# Mutations in a helical minibinder against an aconitase-type swivel domain

The target was an aconitase A/isopropylmalate dehydratase small subunit swivel domain-containing protein from Anaerolineaceae bacterium 4572_78.

Target sequence: METYPYKKEQSKTVDIQATDDRYANCVWDYDDVDNLNTDQMFAGNLTYNILSAEPEKIIPHLFKGFDDSFAERVQPGDIVIGGHNFGCGSSREHPSVGLAFAGVKAAIVKSVSRIFFRSAINQGLPIIVIPEAVDYYNHGDKVVVNFENGVVTVNDKDFTFVPLPAKLMEIIEAKGLVNWIKQRTVPNNTQFA

Its site was largely helical, mixing nonpolar side chains with arginines and a lysine, and was bordered by loops. A 63-residue minibinder faced it with two helices.

Starting binder sequence: MSIIEKLEKLLKQIEEEQKELEKKYADDGEIANYYYYIFLDIKEQIKKALEEVKEEIKEEKKQ

Modelled complex:
Amino acid sequence: METYPYKKEQSKTVDIQATDDRYANCVWDYDDVDNLNTDQMFAGNLTYNILSAEPEKIIPHLFKGFDDSFAERVQPGDIVIGGHNFGCGSSREHPSVGLAFAGVKAAIVKSVSRIFFRSAINQGLPIIVIPEAVDYYNHGDKVVVNFENGVVTVNDKDFTFVPLPAKLMEIIEAKGLVNWIKQRTVPNNTQFA
Amino acid sequence: MSIIEKLEKLLKQIEEEQKELEKKYADDGEIANYYYYIFLDIKEQIKKALEEVKEEIKEEKKQ
Repeated sequence: METYPYKKEQSKTVDIQATDDRYANCVWDYDDVDNLNTDQMFAGNLTYNILSAEPEKIIPHLFKGFDDSFAERVQPGDIVIGGHNFGCGSSREHPSVGLAFAGVKAAIVKSVSRIFFRSAINQGLPIIVIPEAVDYYNHGDKVVVNFENGVVTVNDKDFTFVPLPAKLMEIIEAKGLVNWIKQRTVPNNTQFA
Repeated sequence: MSIIEKLEKLLKQIEEEQKELEKKYADDGEIANYYYYIFLDIKEQIKKALEEVKEEIKEEKKQ
């Protein structure tokens, strides 16, 4: 397995709610990286000391050894772009938990491992498979995601994707399966609905 | 509705959507199989929550 540090400097793009400067978006551009695996996202040897239920402890370690700037700079609303076979490797939940709770809005990829897609949905992290959008993307381009219409916009060009099944979108909107169950079984749901 | 009834309703809703997806992707066994395991995890989590609630009720009745 190759572990060389990632070299492409990431730039900020501000594309959501142009009148609200409290949000900053970065497109984490790994479109030239195929087989970005779960160990590169979160080192497997840390699972002995960090539980998947402890996202605050996971986030500081995300992408260490691959792109050390990610954990230091990631912000809610950021987007990750990747190549083929995103999230290959082991079935550990820590990478998807970390990305979801760091506030990554979506991962847009050419393809995704089935195990990672399953884990991501369960943790509330949308995975969007649009190879043509990734191929069109140039480093620094603005990216906007519209989940309701199934559209990703790269600069000013729209790319459609097949919407997720309704229940899976509900789980994502609830920020994960556990939250989705709580929201539908707790009598007071004003904070989560 | 009780918590148990709410959980059983969620389970039925998940099973209904799973059946719809199996029909929609009947000609694409790879996609159908993919959603099968996702919905299996969801059903298992709901069933686990049901078991926990039933145990809590049993403990309350002992008090």

All structures and binding outcomes here were computational predictions, and none was measured. Each mutant was made from, and compared with, the incumbent, meaning the best design up to that point. Mutations always refer to the binder.

## 1. I38K

I38K was predicted to bind far more weakly. In helix 2, I38 had rested against target F117, R118 and L168, and the mutant could not be placed reliably. A positive charge beside nonpolar groups and an arginine may have been costly in this background.

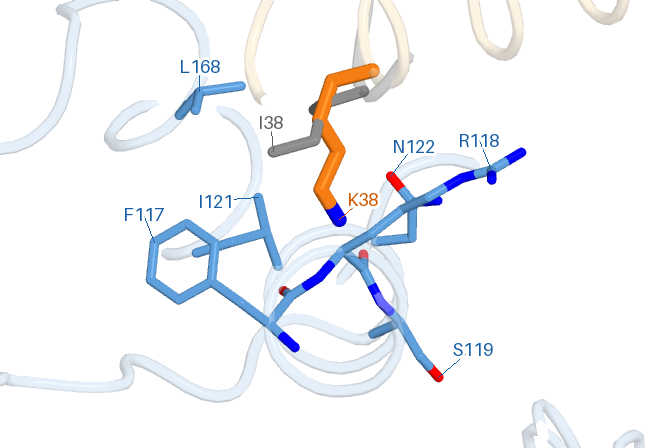
I38K overlaid on the earlier pose near target F117, R118 and L168, with the old side chain gray, the new one orange and target residues blue. In every panel, a dashed line is a polar contact in that particular model; the text follows the consensus of the predictions, so the two can differ.

## 2. E17N

Predicted affinity fell sharply with E17N. On helix 1, E17 had lain along target P165, A166 and K167, hydrogen bonding to the backbone of the last two. No dependable complex emerged, perhaps because the shorter asparagine could not reach those groups.

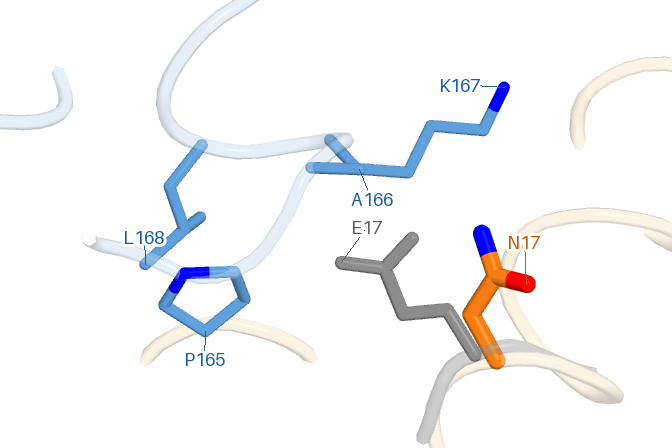
E17N overlaid on the earlier pose beside target P165, A166 and K167.

## 3. K6R/E17Q

K6R/E17Q came out behind in the prediction. Binder K6 had touched target T185, while E17 supplied the backbone hydrogen bonds. Arginine preserved charge and glutamine preserved length, but the binding mode was uncertain, and neither mutation could be blamed individually.

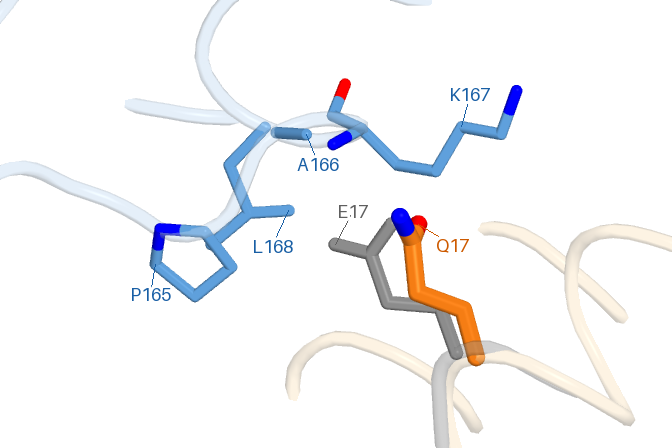
E17Q overlaid on the earlier pose next to target P165, A166 and K167.

## 4. F39I

With F39I, predicted binding was much weaker. F39 in helix 2 had packed against target L168, and the mutant had no well-defined pose. Isoleucine, although hydrophobic, probably lacked the reach and broad face of the ring.

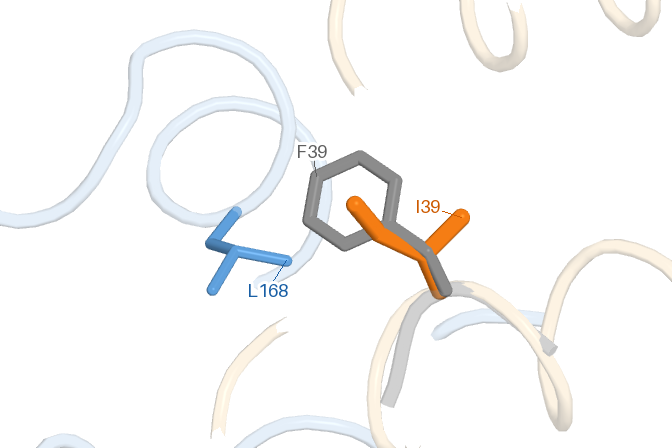
F39I overlaid on the earlier pose beside target L168.

## 5. L10M

L10M left predicted affinity essentially unchanged. Like leucine, methionine at this helix 1 position met target W180 and R184, and it also reached I181. Exchanging one nonpolar chain for another apparently offered little here, and the starting design remained the incumbent.

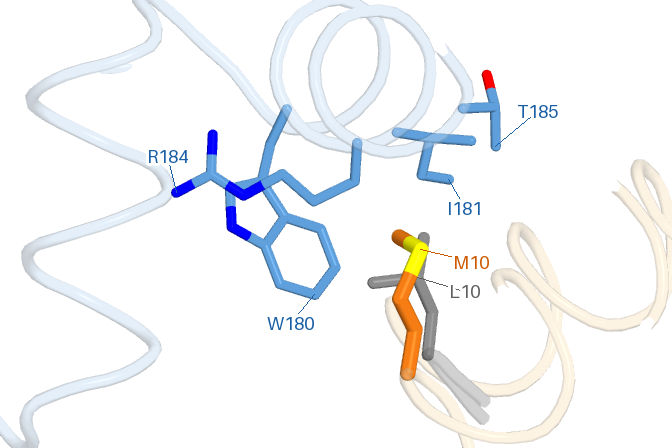
L10M among target W180, I181, R184 and T185.

## 6. Y34V

Y34V finished level in the prediction and was not kept. Valine retained the tyrosine's contacts from helix 2 to target R114 and F117, suggesting that the ring and hydroxyl were dispensable.

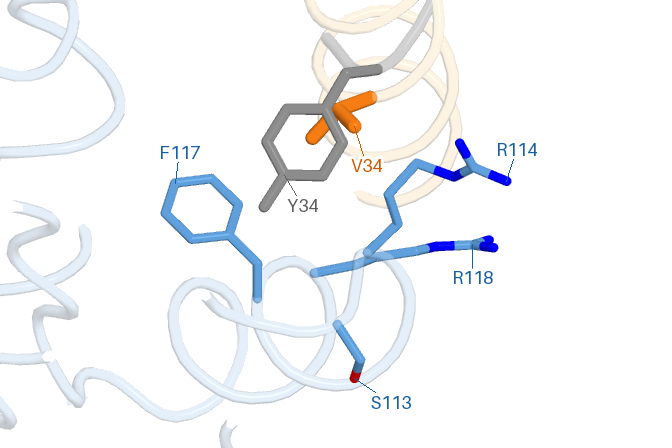
Y34V near target R114, F117 and R118.

## 7. L7N

The L7N mutant was predicted to bind far worse. L7 in helix 1 had leaned on target T185, and asparagine gave no trustworthy pose. Being polar and a poor helix former, it may have disturbed both that contact and the binder's own packing.

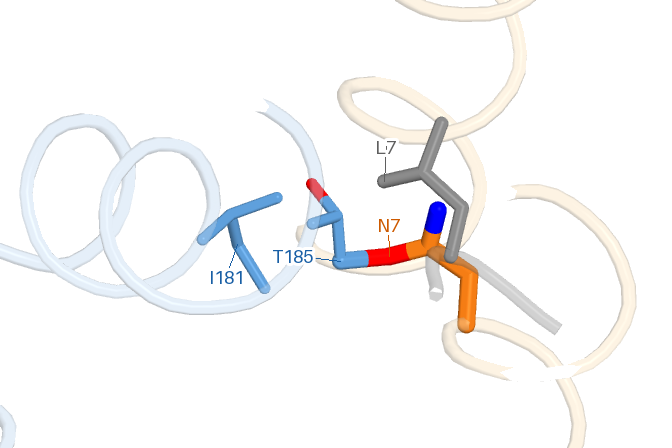
L7N near target I181 and T185.

## 8. Y35I

Y35I came out far behind in the prediction. From helix 2, Y35 had covered target P165 and L168, and the mutant's placement was unresolved. A shorter, β-branched side chain was plausibly unable to span both residues.

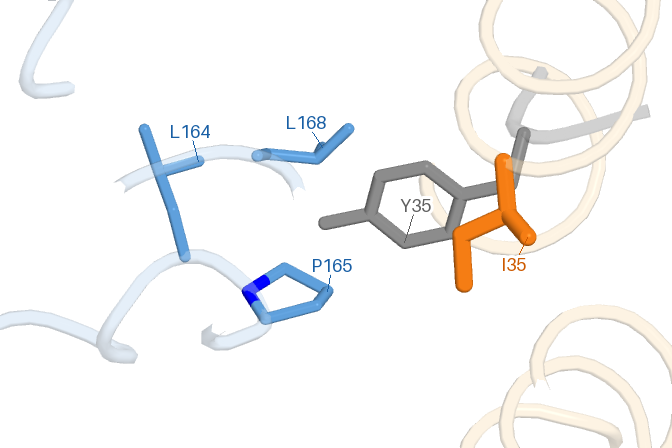
Y35I beside target L164, P165 and L168.

## 9. Y34L

Predicted affinity increased with Y34L, which became the incumbent. Leucine kept the contacts with target R114 and F117. Elsewhere, binder K6 gained a hydrogen bond to target N188, and binder F39 and I42 reached target K167 and W180, respectively. Leucine may have seated the helix better than bulky tyrosine or short valine.

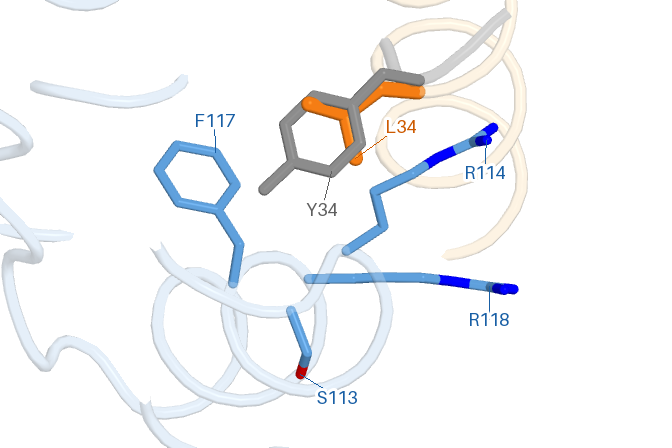
Y34L near target R114, F117 and R118.

## 10. F39Q

F39Q was predicted to bind much more weakly. The phenylalanine had contacted target K167 and L168, whereas glutamine held no persistent contact. Binder E17 also lost both backbone hydrogen bonds, although it gained a salt bridge to target K167. Together with F39I, this suggested that the ring helped hold the neighboring interface in place.

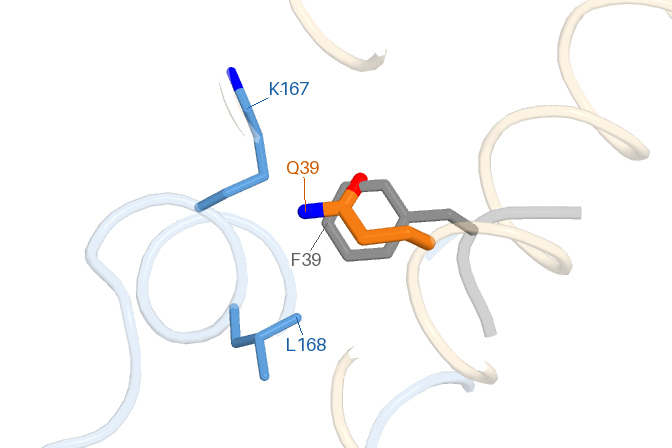
F39Q beside target K167 and L168.

## 11. L10D

The L10D mutant was predicted to bind more tightly and was carried forward. Leucine had packed against target W180 and R184. Aspartate still touched W180 and formed salt bridges with both K167 and R184 of the target. Pairing with these two positive charges, which neither leucine nor methionine could do, probably outweighed the loss of some packing elsewhere.

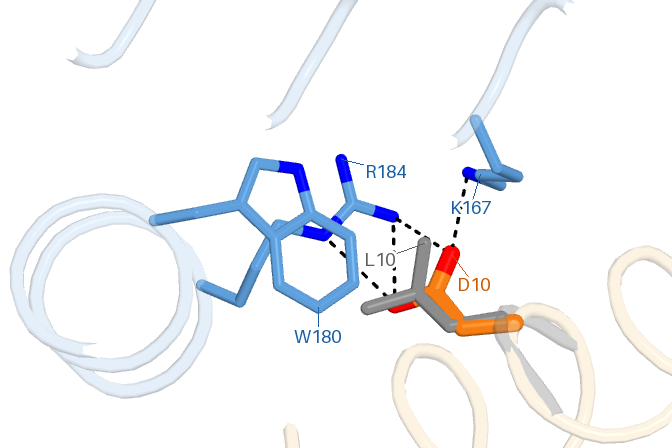
L10D among target K167, W180 and R184, with the old binder overlaid on the new pose.

## 12. Y25R/Y37K

Y25R/Y37K made no appreciable difference to predicted binding and was not retained. In helix 1, R25 lost the tyrosine's contact with target V162. In helix 2, K37 replaced packing against target R114 with a nearby like charge. New contacts, from binder I31 to target V162 and binder Y35 to target I121, may have compensated.

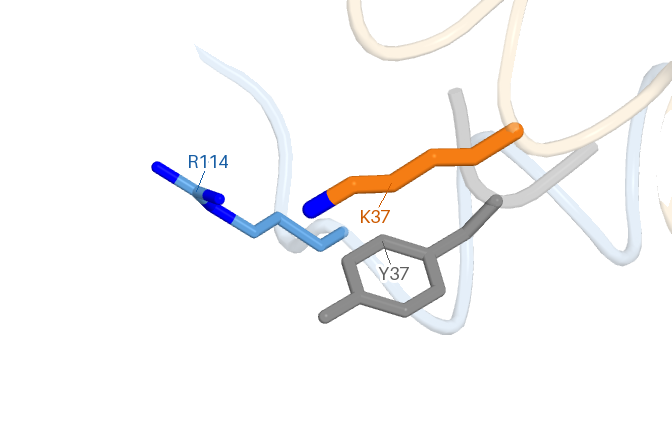
Y37K next to target R114.

## 13. D10E/Y25W

Predicted affinity decreased with D10E/Y25W. E10 preserved both salt bridges but came close to the negatively charged target E170, while W25 touched target V162 as tyrosine had. Repulsion of the longer acid was a plausible cause, although the two mutations were not tested separately.

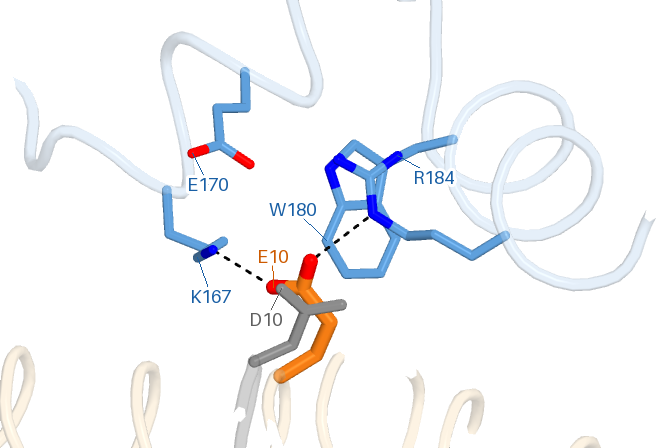
D10E among target K167, E170, W180 and R184.

## 14. L34V

L34V was predicted to bind worse. In the incumbent, L34 touched target V112 as well as R114 and F117, but valine reached only the latter two. This agreed with the earlier mutants at this position and suggested that leucine's extra length was useful.

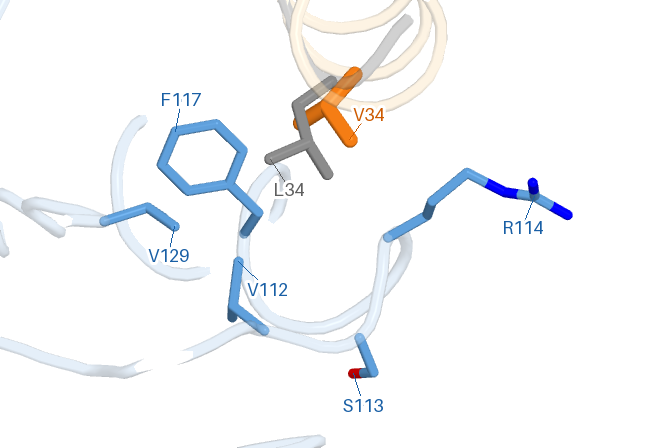
L34V near target V112, R114 and F117.

## 15. K6R/I42V

K6R/I42V came out ahead in the prediction and replaced the incumbent. K6 had only grazed target R184 and N188. Despite lying near the like charge of R184, R6 hydrogen bonded to the backbone of target R184 and V186, and to N188. Binder I3 also gained contacts with target V186 and P187, while V42 in helix 2 kept the isoleucine's packing on target I171 and L177. Arginine's multiple hydrogen bond donors offered a likely explanation, but its contribution was not isolated.

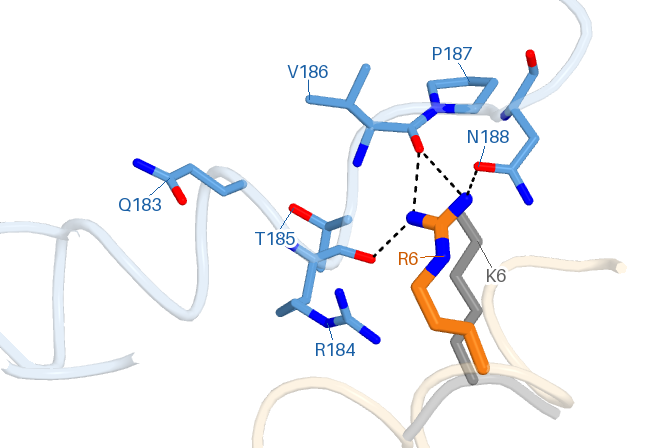
K6R near target R184, V186, P187 and N188.

## 16. E17Q/I38K

Predicted binding was about the same with E17Q/I38K, so the incumbent stood. Q17 hydrogen bonded to the backbone of target A166 and K167, where E17 had bonded only to K167. K38 retained packing on target F117, R118, I121 and L168, presumably through its methylene groups, and added a hydrogen bond to N122. Both mutations had appeared in earlier mutants with weaker predicted binding. The improved background may have accommodated them, though the contacts did not establish why.

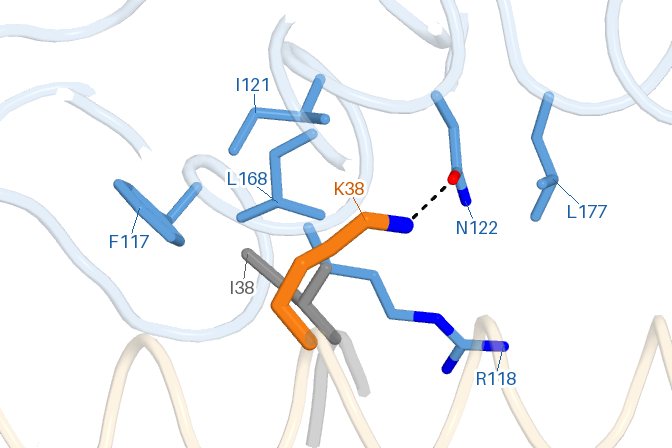
I38K among target F117, R118, I121, N122 and L168.

## Final design and preferences of the site

The best design overall was mutant 15, carrying K6R/L10D/Y34L/I42V, and it was predicted to bind far better than the starting design.

Final binder sequence: MSIIERLEKDLKQIEEEQKELEKKYADDGEIANLYYYIFLDVKEQIKKALEEVKEEIKEEKKQ

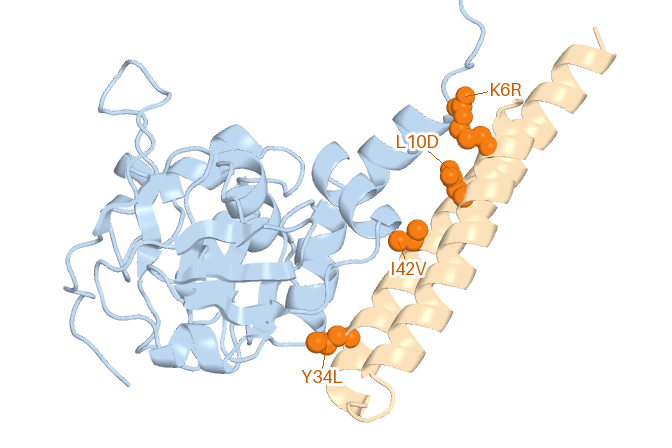
The final complex, with the target pale blue, the binder pale orange and side chains that differ from the start as orange spheres.

On binder helix 1, the predictions favored aspartate at position 10, between target K167 and R184, and a side chain at 17 long enough to bond to the target backbone at A166 and K167. Glutamate served there, as did glutamine in one background. Arginine at 6 reached the target loop around V186 and N188, but gave a predicted gain only in the mutant that also carried I42V.

On helix 2, they favored leucine at 34 against target V112, R114 and F117, and aromatic rings at 35 and 39 around target L168. Aliphatic packing at 38 and 42 and the salt bridge from binder D41 to target R118 rounded out the modelled interface.

The predictions argued against asparagine at 7 or 17, isoleucine at 35 or 39, glutamine at 39, shortening L34 to valine and, less certainly, a longer acid at 10. Lysine at 38 was a risk, tolerated only alongside E17Q in the improved binder.